Redesigning a nanobody against YwnA

The starting design was a 116-residue nanobody modelled against a mostly helical face of YwnA, a putative bacterial helix-turn-helix transcriptional regulator. Every structure and binding effect described here came from computation, not measurement. Residues are numbered sequentially along each chain, not by an antibody scheme.

Target sequence: MKTNSRFAFAVHILTMLAISDSKRMPSDFIAESAKTNPVIIRRVMLLLEKAGLITSQTGARGGAMLICKPKDITLLDVYNAVENVSIFSLHPNMPNPKCPVGKNIQNLLSDVFIKAELAMKEVLEAATIEQIKLAITKKT

Starting nanobody: QVQLVESGGGLVRTGGSLRLSCAASGSISSIAIAKWYRQAPGLQREWIATIFRDNTQYYASSVEGRFTGSRENEETVYLYLNNLEPEDTAVYYCEVRLRGSLESYWGQGTQVTVSS

The two are predicted to dock like this:
Amino acid sequence: MKTNSRFAFAVHILTMLAISDSKRMPSDFIAESAKTNPVIIRRVMLLLEKAGLITSQTGARGGAMLICKPKDITLLDVYNAVENVSIFSLHPNMPNPKCPVGKNIQNLLSDVFIKAELAMKEVLEAATIEQIKLAITKKT
Amino acid sequence: QVQLVESGGGLVRTGGSLRLSCAASGSISSIAIAKWYRQAPGLQREWIATIFRDNTQYYASSVEGRFTGSRENEETVYLYLNNLEPEDTAVYYCEVRLRGSLESYWGQGTQVTVSS
């Protein structure tokens, strides 16, 4: 499976906007930092705007800026804004109930998948865009 | 200083219902994650539910379909216990984590007793 890079681009975008100190930042500038096509950046920005994390404006003085303070944006907020499927899923078919594996496998896997998803989401909730911004500025 | 207050426990007959509440006070931040546990006499504490700030919810298979969480506001969460059985008799605990923090706060527990 190709890693879903929308989350990483979203964090990159929001971190750059947090550093810009409320000045609008054009998608082309963000795309240069991320070494990607500006179309990809604009698509991720639409998701972030729909989630209420940024606002954007078109035109020569356009660009995006944060609506929320960086300390109020967790990485889980960002994940939920750009991801809409579980990391793990059961296969789509109803297993054969006459087979012992088919009868039991979905319940056993579901418990494991729930624990894994909980662990991931708890880690993302503990991290904020402000924390990432501050960690970057300490390295420079 | 953050304090958690759990309430809503009590004695109920088999098939009955209760609503547990967990309220944080003294917090500057909102509850990001609320987790519910229970501990029956002589057994280890068992995780039963997690409710995130966006109201996404996860349940242990032992309570799924019978227990439902909800958020009242940024400082209060509920757990609705339905179709209670004697096996549900336990002390129920709330653990809370605040936004942007790994630090946990625990309540003292509330007793739920289900009579046959």
């Amino acid at each position: 499976m190709k890693t879903n890079s929308r989350f990483a681009f979203a964090v990159h975008i929001l971190t750059m906007l947090a550093i810009s100190d409320s000045k609008r930042m054009p998608s082309d500038f963000i795309a240069e930092s991320a070494k990607t096509n500006p179309v990809i950046i604009r698509r991720v920005m639409l998701l972030l705007e729909k989630a209420g994390l940024i606002t954007s404006q078109t035109g020569a003085r356009g660009g995006a800026m944060l609506i929320c303070k960086p300390k109020d944006i967790t990485l889980l907020d960002v994940y939920n804004a750009v991801e809409n499927v579980s990391i793990f899923s059961l296969h789509p078919n109803m297993p054969n109930p006459k087979c012992p594996v088919g009868k039991n496998i979905q319940n056993l896997l579901s418990d494991v998948f729930i624990k894994a998803e909980l662990a991931m989401k708890e880690v993302l909730e503990a991290a904020t865009i402000e924390q990432i911004k501050l960690a970057i500025t300490k390295k420079t | 200083q953050v304090q958690l207050v759990e309430s809503g426990g009590g004695l109920v007959r088999t098939g009955g219902s209760l609503r547990l509440s967990c309220a944080a006070s003294g917090s500057i931040s909102s509850i990001a994650i609320a987790k519910w546990y229970r501990q029956a006499p002589g057994l280890q504490r068992e995780w039963i539910a997690t409710i995130f700030r966006d109201n996404t919810q996860y349940y242990a298979s032992s309570v799924e379909g019978r227990f439902t969480g909800s958020r009242e506001n940024e400082e209060t969460v509920y757990l609705y216990l339905n179709n209670l059985e004697p096996e549900d008799t336990a002390v129920y605990y709330c653990e809370v984590r605040l936004r942007g923090s790994l630090e946990s706060y625990w309540g003292q527990g509330t007793q739920v007793t289900v009579s046959s």

The nanobody's CDR2 and nearby framework lay against the target's Ile114, Glu117, Leu118 and Lys121, with CDR2 also reaching Leu76, Asp77 and Asn80. CDR1 faced the target's Glu122 and Glu125, while CDR3 stretched across to Asp72, Thr74 and Gln131. Each candidate was compared with the template, the best design at that point. Replaced residues always belong to the nanobody.

The first candidate had tyrosine in place of Ile33, a CDR1 residue that rested against the target's Glu122 and Glu125. The change was predicted to hurt binding. No reliable pose emerged, and the aromatic ring may have been too bulky for this position.

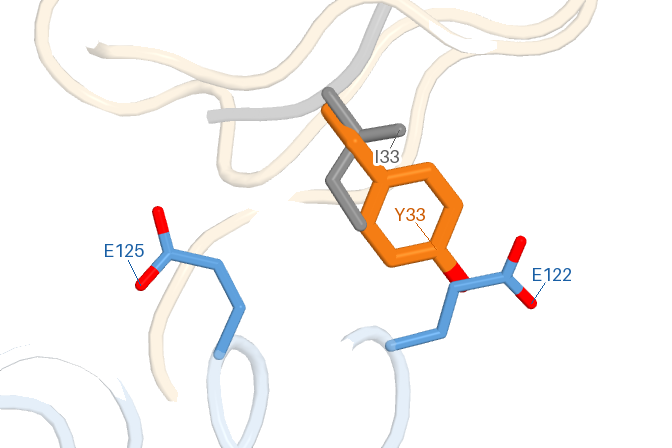
Tyrosine in place of Ile33 near the target's Glu122 and Glu125, with the old side chain gray, the new one orange and target residues blue. In every panel, a dashed line is a polar contact in that particular model; the text goes by what most predictions agree on, which may be fewer bonds.

Lysine in place of Arg53 altered a CDR2 residue that formed salt bridges with the target's Asp77 and Glu125. In the prediction, this looked like a wash, and the template stayed. Lysine kept the bridge to Asp77 but not to Glu125, with small contact shifts elsewhere. Retaining a positive charge was apparently enough.

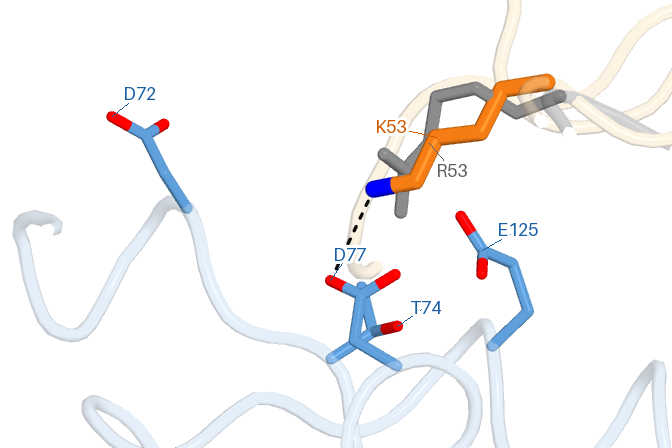
Lysine in place of Arg53, with the target's Asp72, Thr74, Asp77 and Glu125.

With leucine in place of the same bridging Arg53, predicted affinity fell. Leucine made no lasting contact, although the nanobody's Arg99 picked up Asp77. Taken with the lysine result, this suggested that the acidic patch wanted a charged partner at position 53, and that a hydrocarbon chain could not substitute.

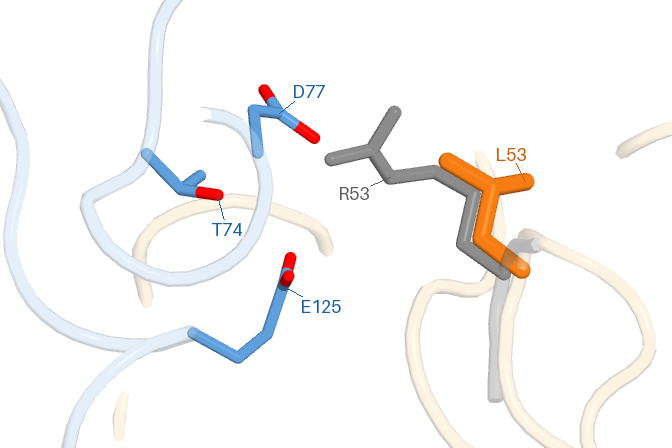
Leucine in place of Arg53, with the target's Thr74, Asp77 and Glu125.

Tyrosine in place of Arg97 removed a CDR3 side chain that paired with the target's Glu122. Computed binding went down sharply. The model found no dependable pose, plausibly because a rigid, neutral ring could not stand in for a flexible cation beside glutamate.

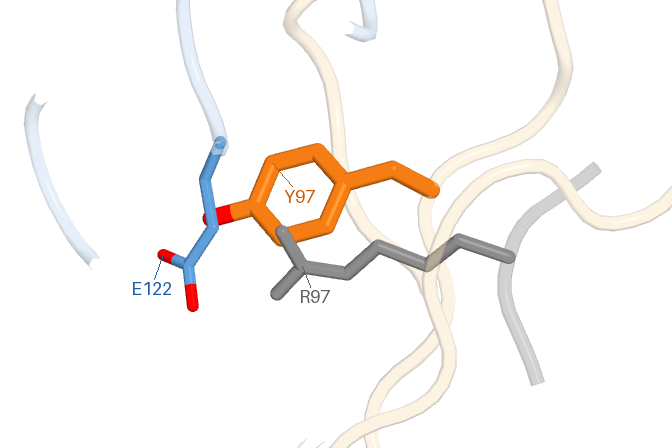
Tyrosine in place of Arg97, with the target's Glu122.

The next candidate had aspartate in place of Gly100, whose CDR3 backbone hydrogen-bonded to the backbone of the target's Glu125 and to Gln131. The predicted result was a loss relative to the template. Its placement was uncertain. Any side chain might have crowded so close an approach, and a negative one might also have been repelled by the acidic surface.

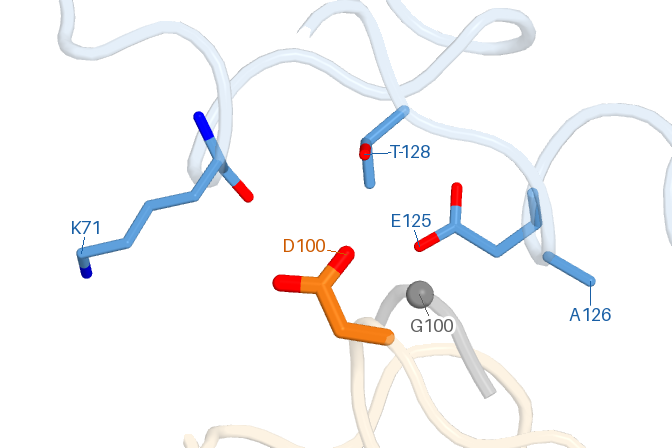
Aspartate in place of Gly100, laid onto the template's pose, with the target's Lys71, Glu125, Ala126 and Thr128.

Valine in place of Ser29 changed a CDR1 position with no regular target contact. The complex was expected to be more stable, and this candidate became the template. Valine also stayed off the target, so the contacts did not explain the gain.

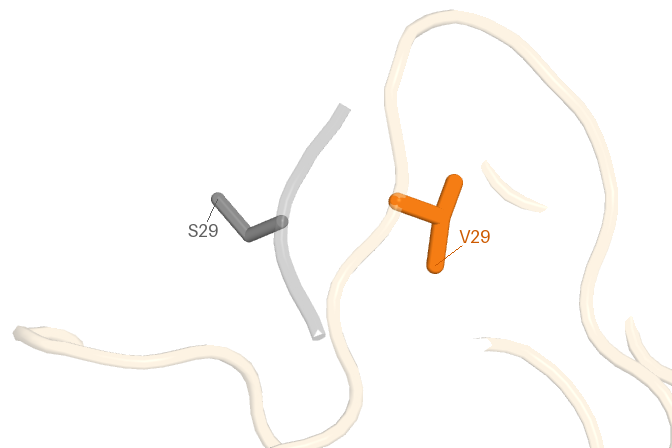
Valine in place of Ser29, with no target residue close enough to draw.

Glycine in place of Asn55 altered a CDR2 residue that likewise lay clear of the target. The change was neutral for predicted binding and was not kept. Glycine made no steady contact either, suggesting that the asparagine side chain contributed little.

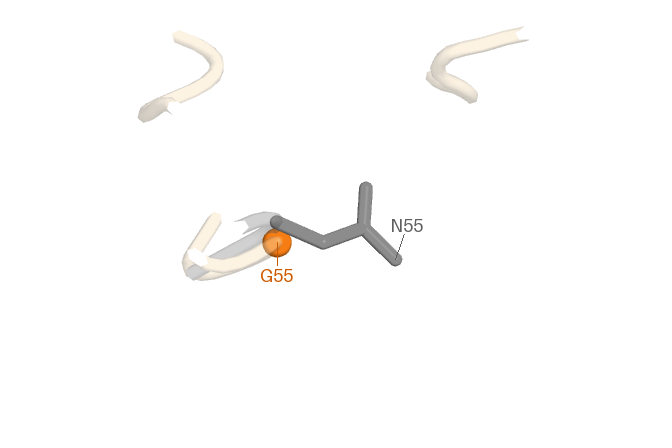
Glycine in place of Asn55, with no target residue near enough to show.

Alanine in place of Gly100 added just a methyl group where the backbone bonded to the target's Glu125 and Gln131. In the model, this was a step backward. Alanine only grazed that region, the backbone hydrogen bonds disappeared, and the nanobody's Arg53 and Arg99 lost hold of the target's Thr74. Since aspartate had also fared poorly, the likeliest reading was that the loop needed glycine's smallness or backbone freedom.

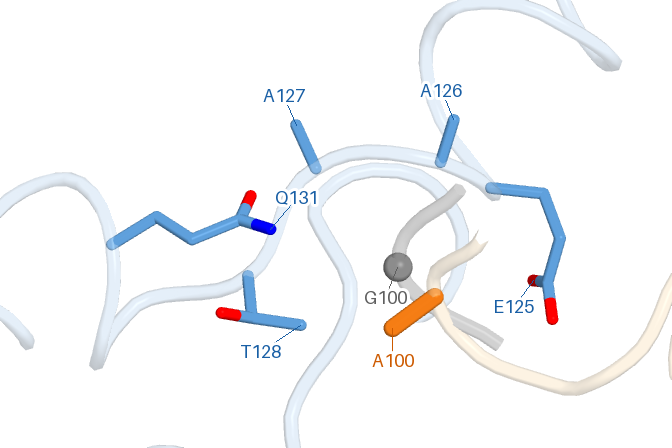
Alanine in place of Gly100, with the target's Glu125, Ala126, Ala127, Thr128 and Gln131.

One candidate combined proline in place of Asp54, lysine in place of Arg97 and histidine in place of Gly100. In the template these positions brushed the target's Asn80, bridged to Glu122 and made the backbone hydrogen bonds, respectively. Predicted affinity fell steeply. Proline made no steady contact, lysine scarcely reached Glu122, and histidine lacked the backbone bonds. The outcome fitted the sensitivity of position 100, but no single replacement could be blamed.

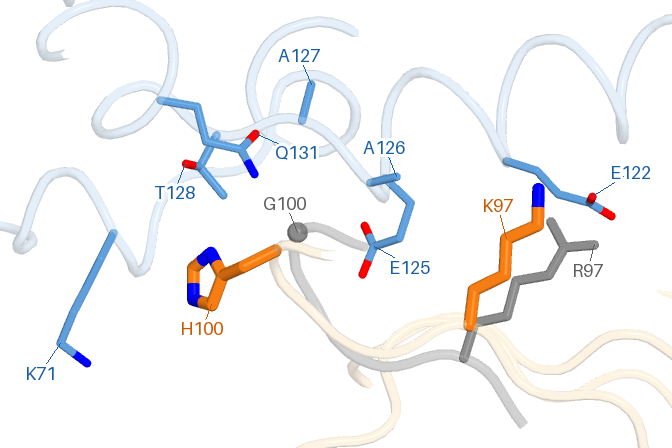
Histidine in place of Gly100 and lysine in place of Arg97, with target residues including Glu122, Glu125 and Gln131.

Another had glycine in place of Ala32, glycine in place of Asn55 and serine in place of Thr56. Only Ala32, in CDR1, had touched the target consistently, at Glu125. Computed binding went up, and all three replacements entered the template. Gly32 now only skimmed Glu125, Ser56 lightly met the target's Lys121, and the nanobody's Phe52 left Leu76. Smaller residues may have let the loops settle better. Gly55 alone had been neutral, but the credit could not be assigned further.

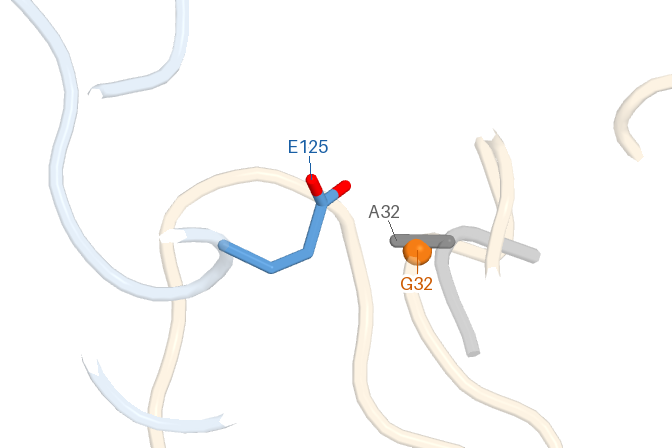
Glycine in place of Ala32, with the target's Glu125.

Leucine in place of Arg53 was then joined by asparagine in place of both Arg99 and Ser101. Arg53 had held the target's Thr74, Asp77 and Glu125, Arg99 had engaged Asp72 and Thr74, and Ser101 had grazed Ala126. The prediction was a large loss, with no trustworthy pose. Stripping positive charge from opposite the acidic patch was a plausible cause, though the replacements' shares were unknown.

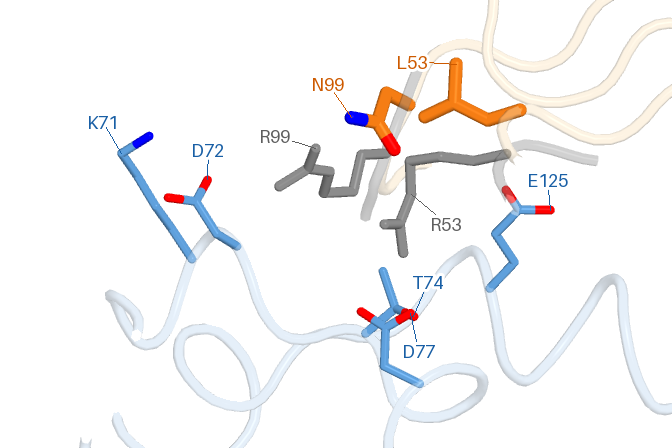
Asparagine in place of Arg99 and leucine in place of Arg53, with the target's Lys71, Asp72, Thr74, Asp77 and Glu125.

Lysine in place of Arg99 changed the CDR3 residue that lay against the target's Thr74 and bound both the side chain and backbone of Asp72. The complex was expected to be about as stable as before, so arginine remained. Lysine gave up the backbone hydrogen bond but preserved the salt bridge and the Thr74 contact. As at position 53, charge and reach seemed to matter more than arginine's particular shape.

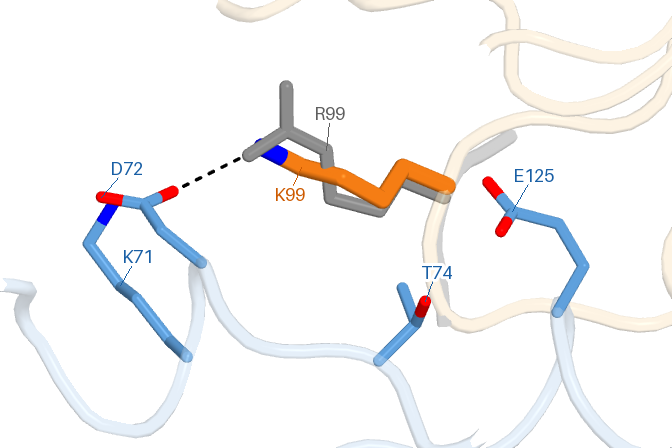
Lysine in place of Arg99, with the target's Lys71, Asp72, Thr74 and Glu125.

Arginine in place of Gly32 put a long cation where the template only skimmed the target's Glu125. The change was predicted to hurt binding severely. Arginine did form a salt bridge with Glu125, but Arg53 lost its hydrogen bond to Thr74 and Arg99 loosened its grip on Asp72. The added bulk probably disturbed neighbors that already served this patch, so a new salt bridge was no guarantee of improvement.

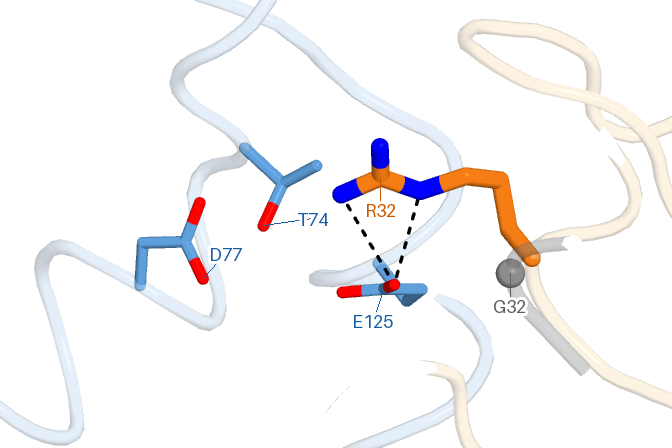
Arginine in place of Gly32, with the target's Thr74, Asp77 and Glu125.

The following candidate carried tyrosine in place of Asp54, aspartate in place of Tyr58 and alanine in place of Gly100. Asp54 had hydrogen-bonded to the target's Asn80, and Gly100 to Glu125 and Gln131. Tyr58, in CDR2, had covered Ile114 and Leu118 while bonding to Glu117 and Lys121. Computationally, this looked like a long step backward, and no clear pose was found. Ala100 was already unfavorable alone, and trading an aromatic ring for an acid near Glu117 may have added to the damage.

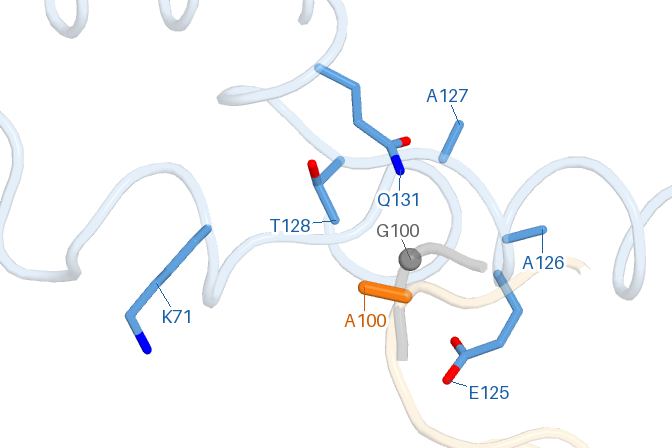
Alanine in place of Gly100, with target residues including Glu125, Thr128 and Gln131.

Isoleucine in place of Gly32, valine in place of Lys35 and histidine in place of Arg53 came together next. Gly32 had sat close to the target's Glu125, Lys35 had paired with Glu122, and Arg53 had bound Thr74, Asp77 and Glu125. Predicted affinity dropped far below the template's. The pose was unresolved, and crowding at position 32 and lost charge pairing could each have contributed.

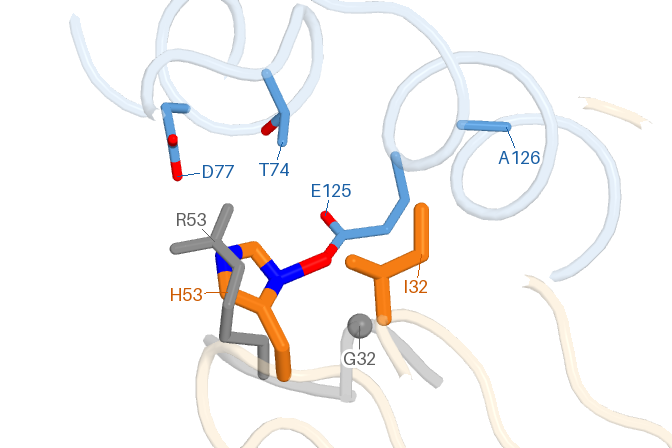
Histidine in place of Arg53 and isoleucine in place of Gly32, with the target's Thr74, Asp77, Glu125 and Ala126.

Alanine in place of Leu102 shortened a CDR3 side chain that leaned on the target's Ala126. Modelled binding went up, and this candidate became the template. Alanine hardly reached Ala126, so added contact was not the explanation. The smaller residue may have eased the fit of the loop.

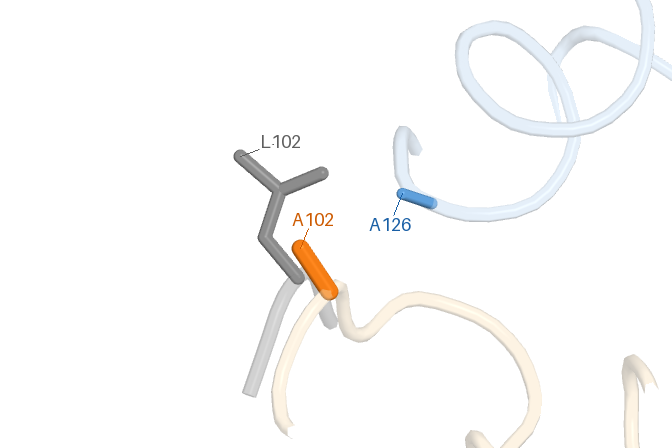
Alanine in place of Leu102, with the target's Ala126.

Serine in place of Phe52 removed a CDR2 ring that lay across the target's Leu118, Lys121 and Glu122. The computed result was a heavy loss, with no convincing pose. A small polar residue presumably could not cover the leucine and the hydrocarbon stems of its charged neighbors.

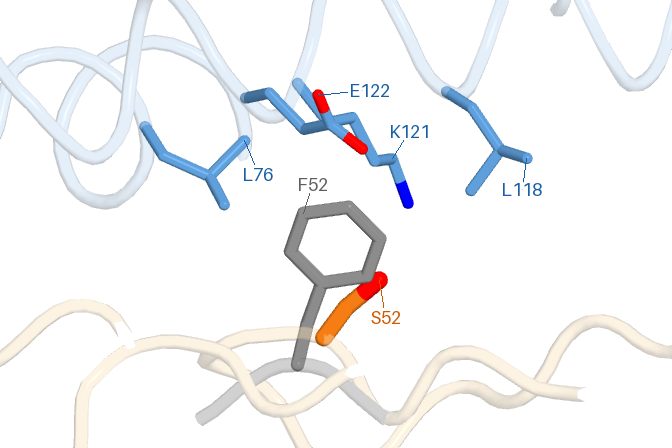
Serine in place of Phe52, laid onto the template's pose, with the target's Leu76, Leu118, Lys121 and Glu122.

Valine in place of Ile33 trimmed the side chain resting on the target's Glu122 and Glu125. The complex was predicted to be about equally stable, and isoleucine stayed. Valine touched only Glu125. Set beside the tyrosine result, this suggested that the site tolerated slight shrinkage better than enlargement.

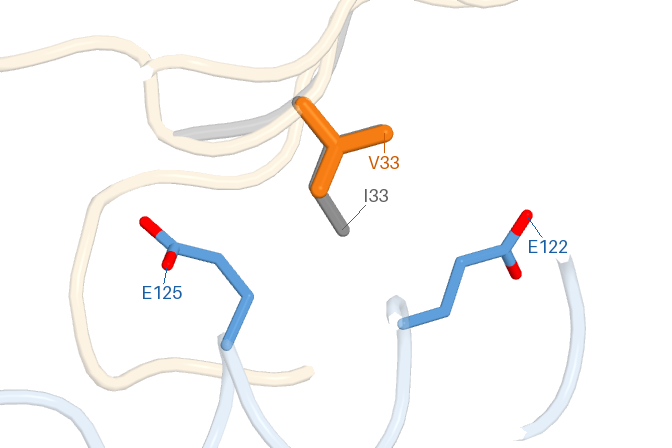
Valine in place of Ile33, with the target's Glu122 and Glu125.

The best design overall carried Val29, Gly32, Gly55, Ser56 and Ala102. It was predicted to bind far better than the start, with a confidently modelled interface in which its Asp54 and Ser56 also engaged the target's Lys121.

Final nanobody: QVQLVESGGGLVRTGGSLRLSCAASGSIVSIGIAKWYRQAPGLQREWIATIFRDGSQYYASSVEGRFTGSRENEETVYLYLNNLEPEDTAVYYCEVRLRGSAESYWGQGTQVTVSS

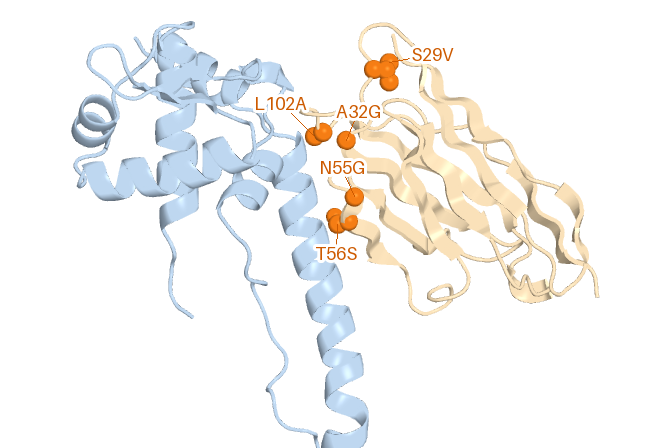
The final complex, with the target pale blue, the nanobody pale orange and side chains that differ from the start as orange spheres.

For this target, the predictions favored aromatic cover over the helix around Leu118, supplied by the nanobody's Phe52 and Tyr58 with Trp47 and Thr50 alongside, although only Phe52 was replaced alone. They favored positive side chains opposite the target's acids: Lys35 and Arg97 at Glu122, arginine or lysine at position 53 for Asp77, and either at position 99 for Asp72. They also favored glycine at position 100, a compact branched residue at 33 and small residues at 32 and 102. The changes to avoid were removing those charges or the Phe52 ring, giving position 100 a side chain, and adding bulk to CDR1 beside Glu125, even when it offered a salt bridge.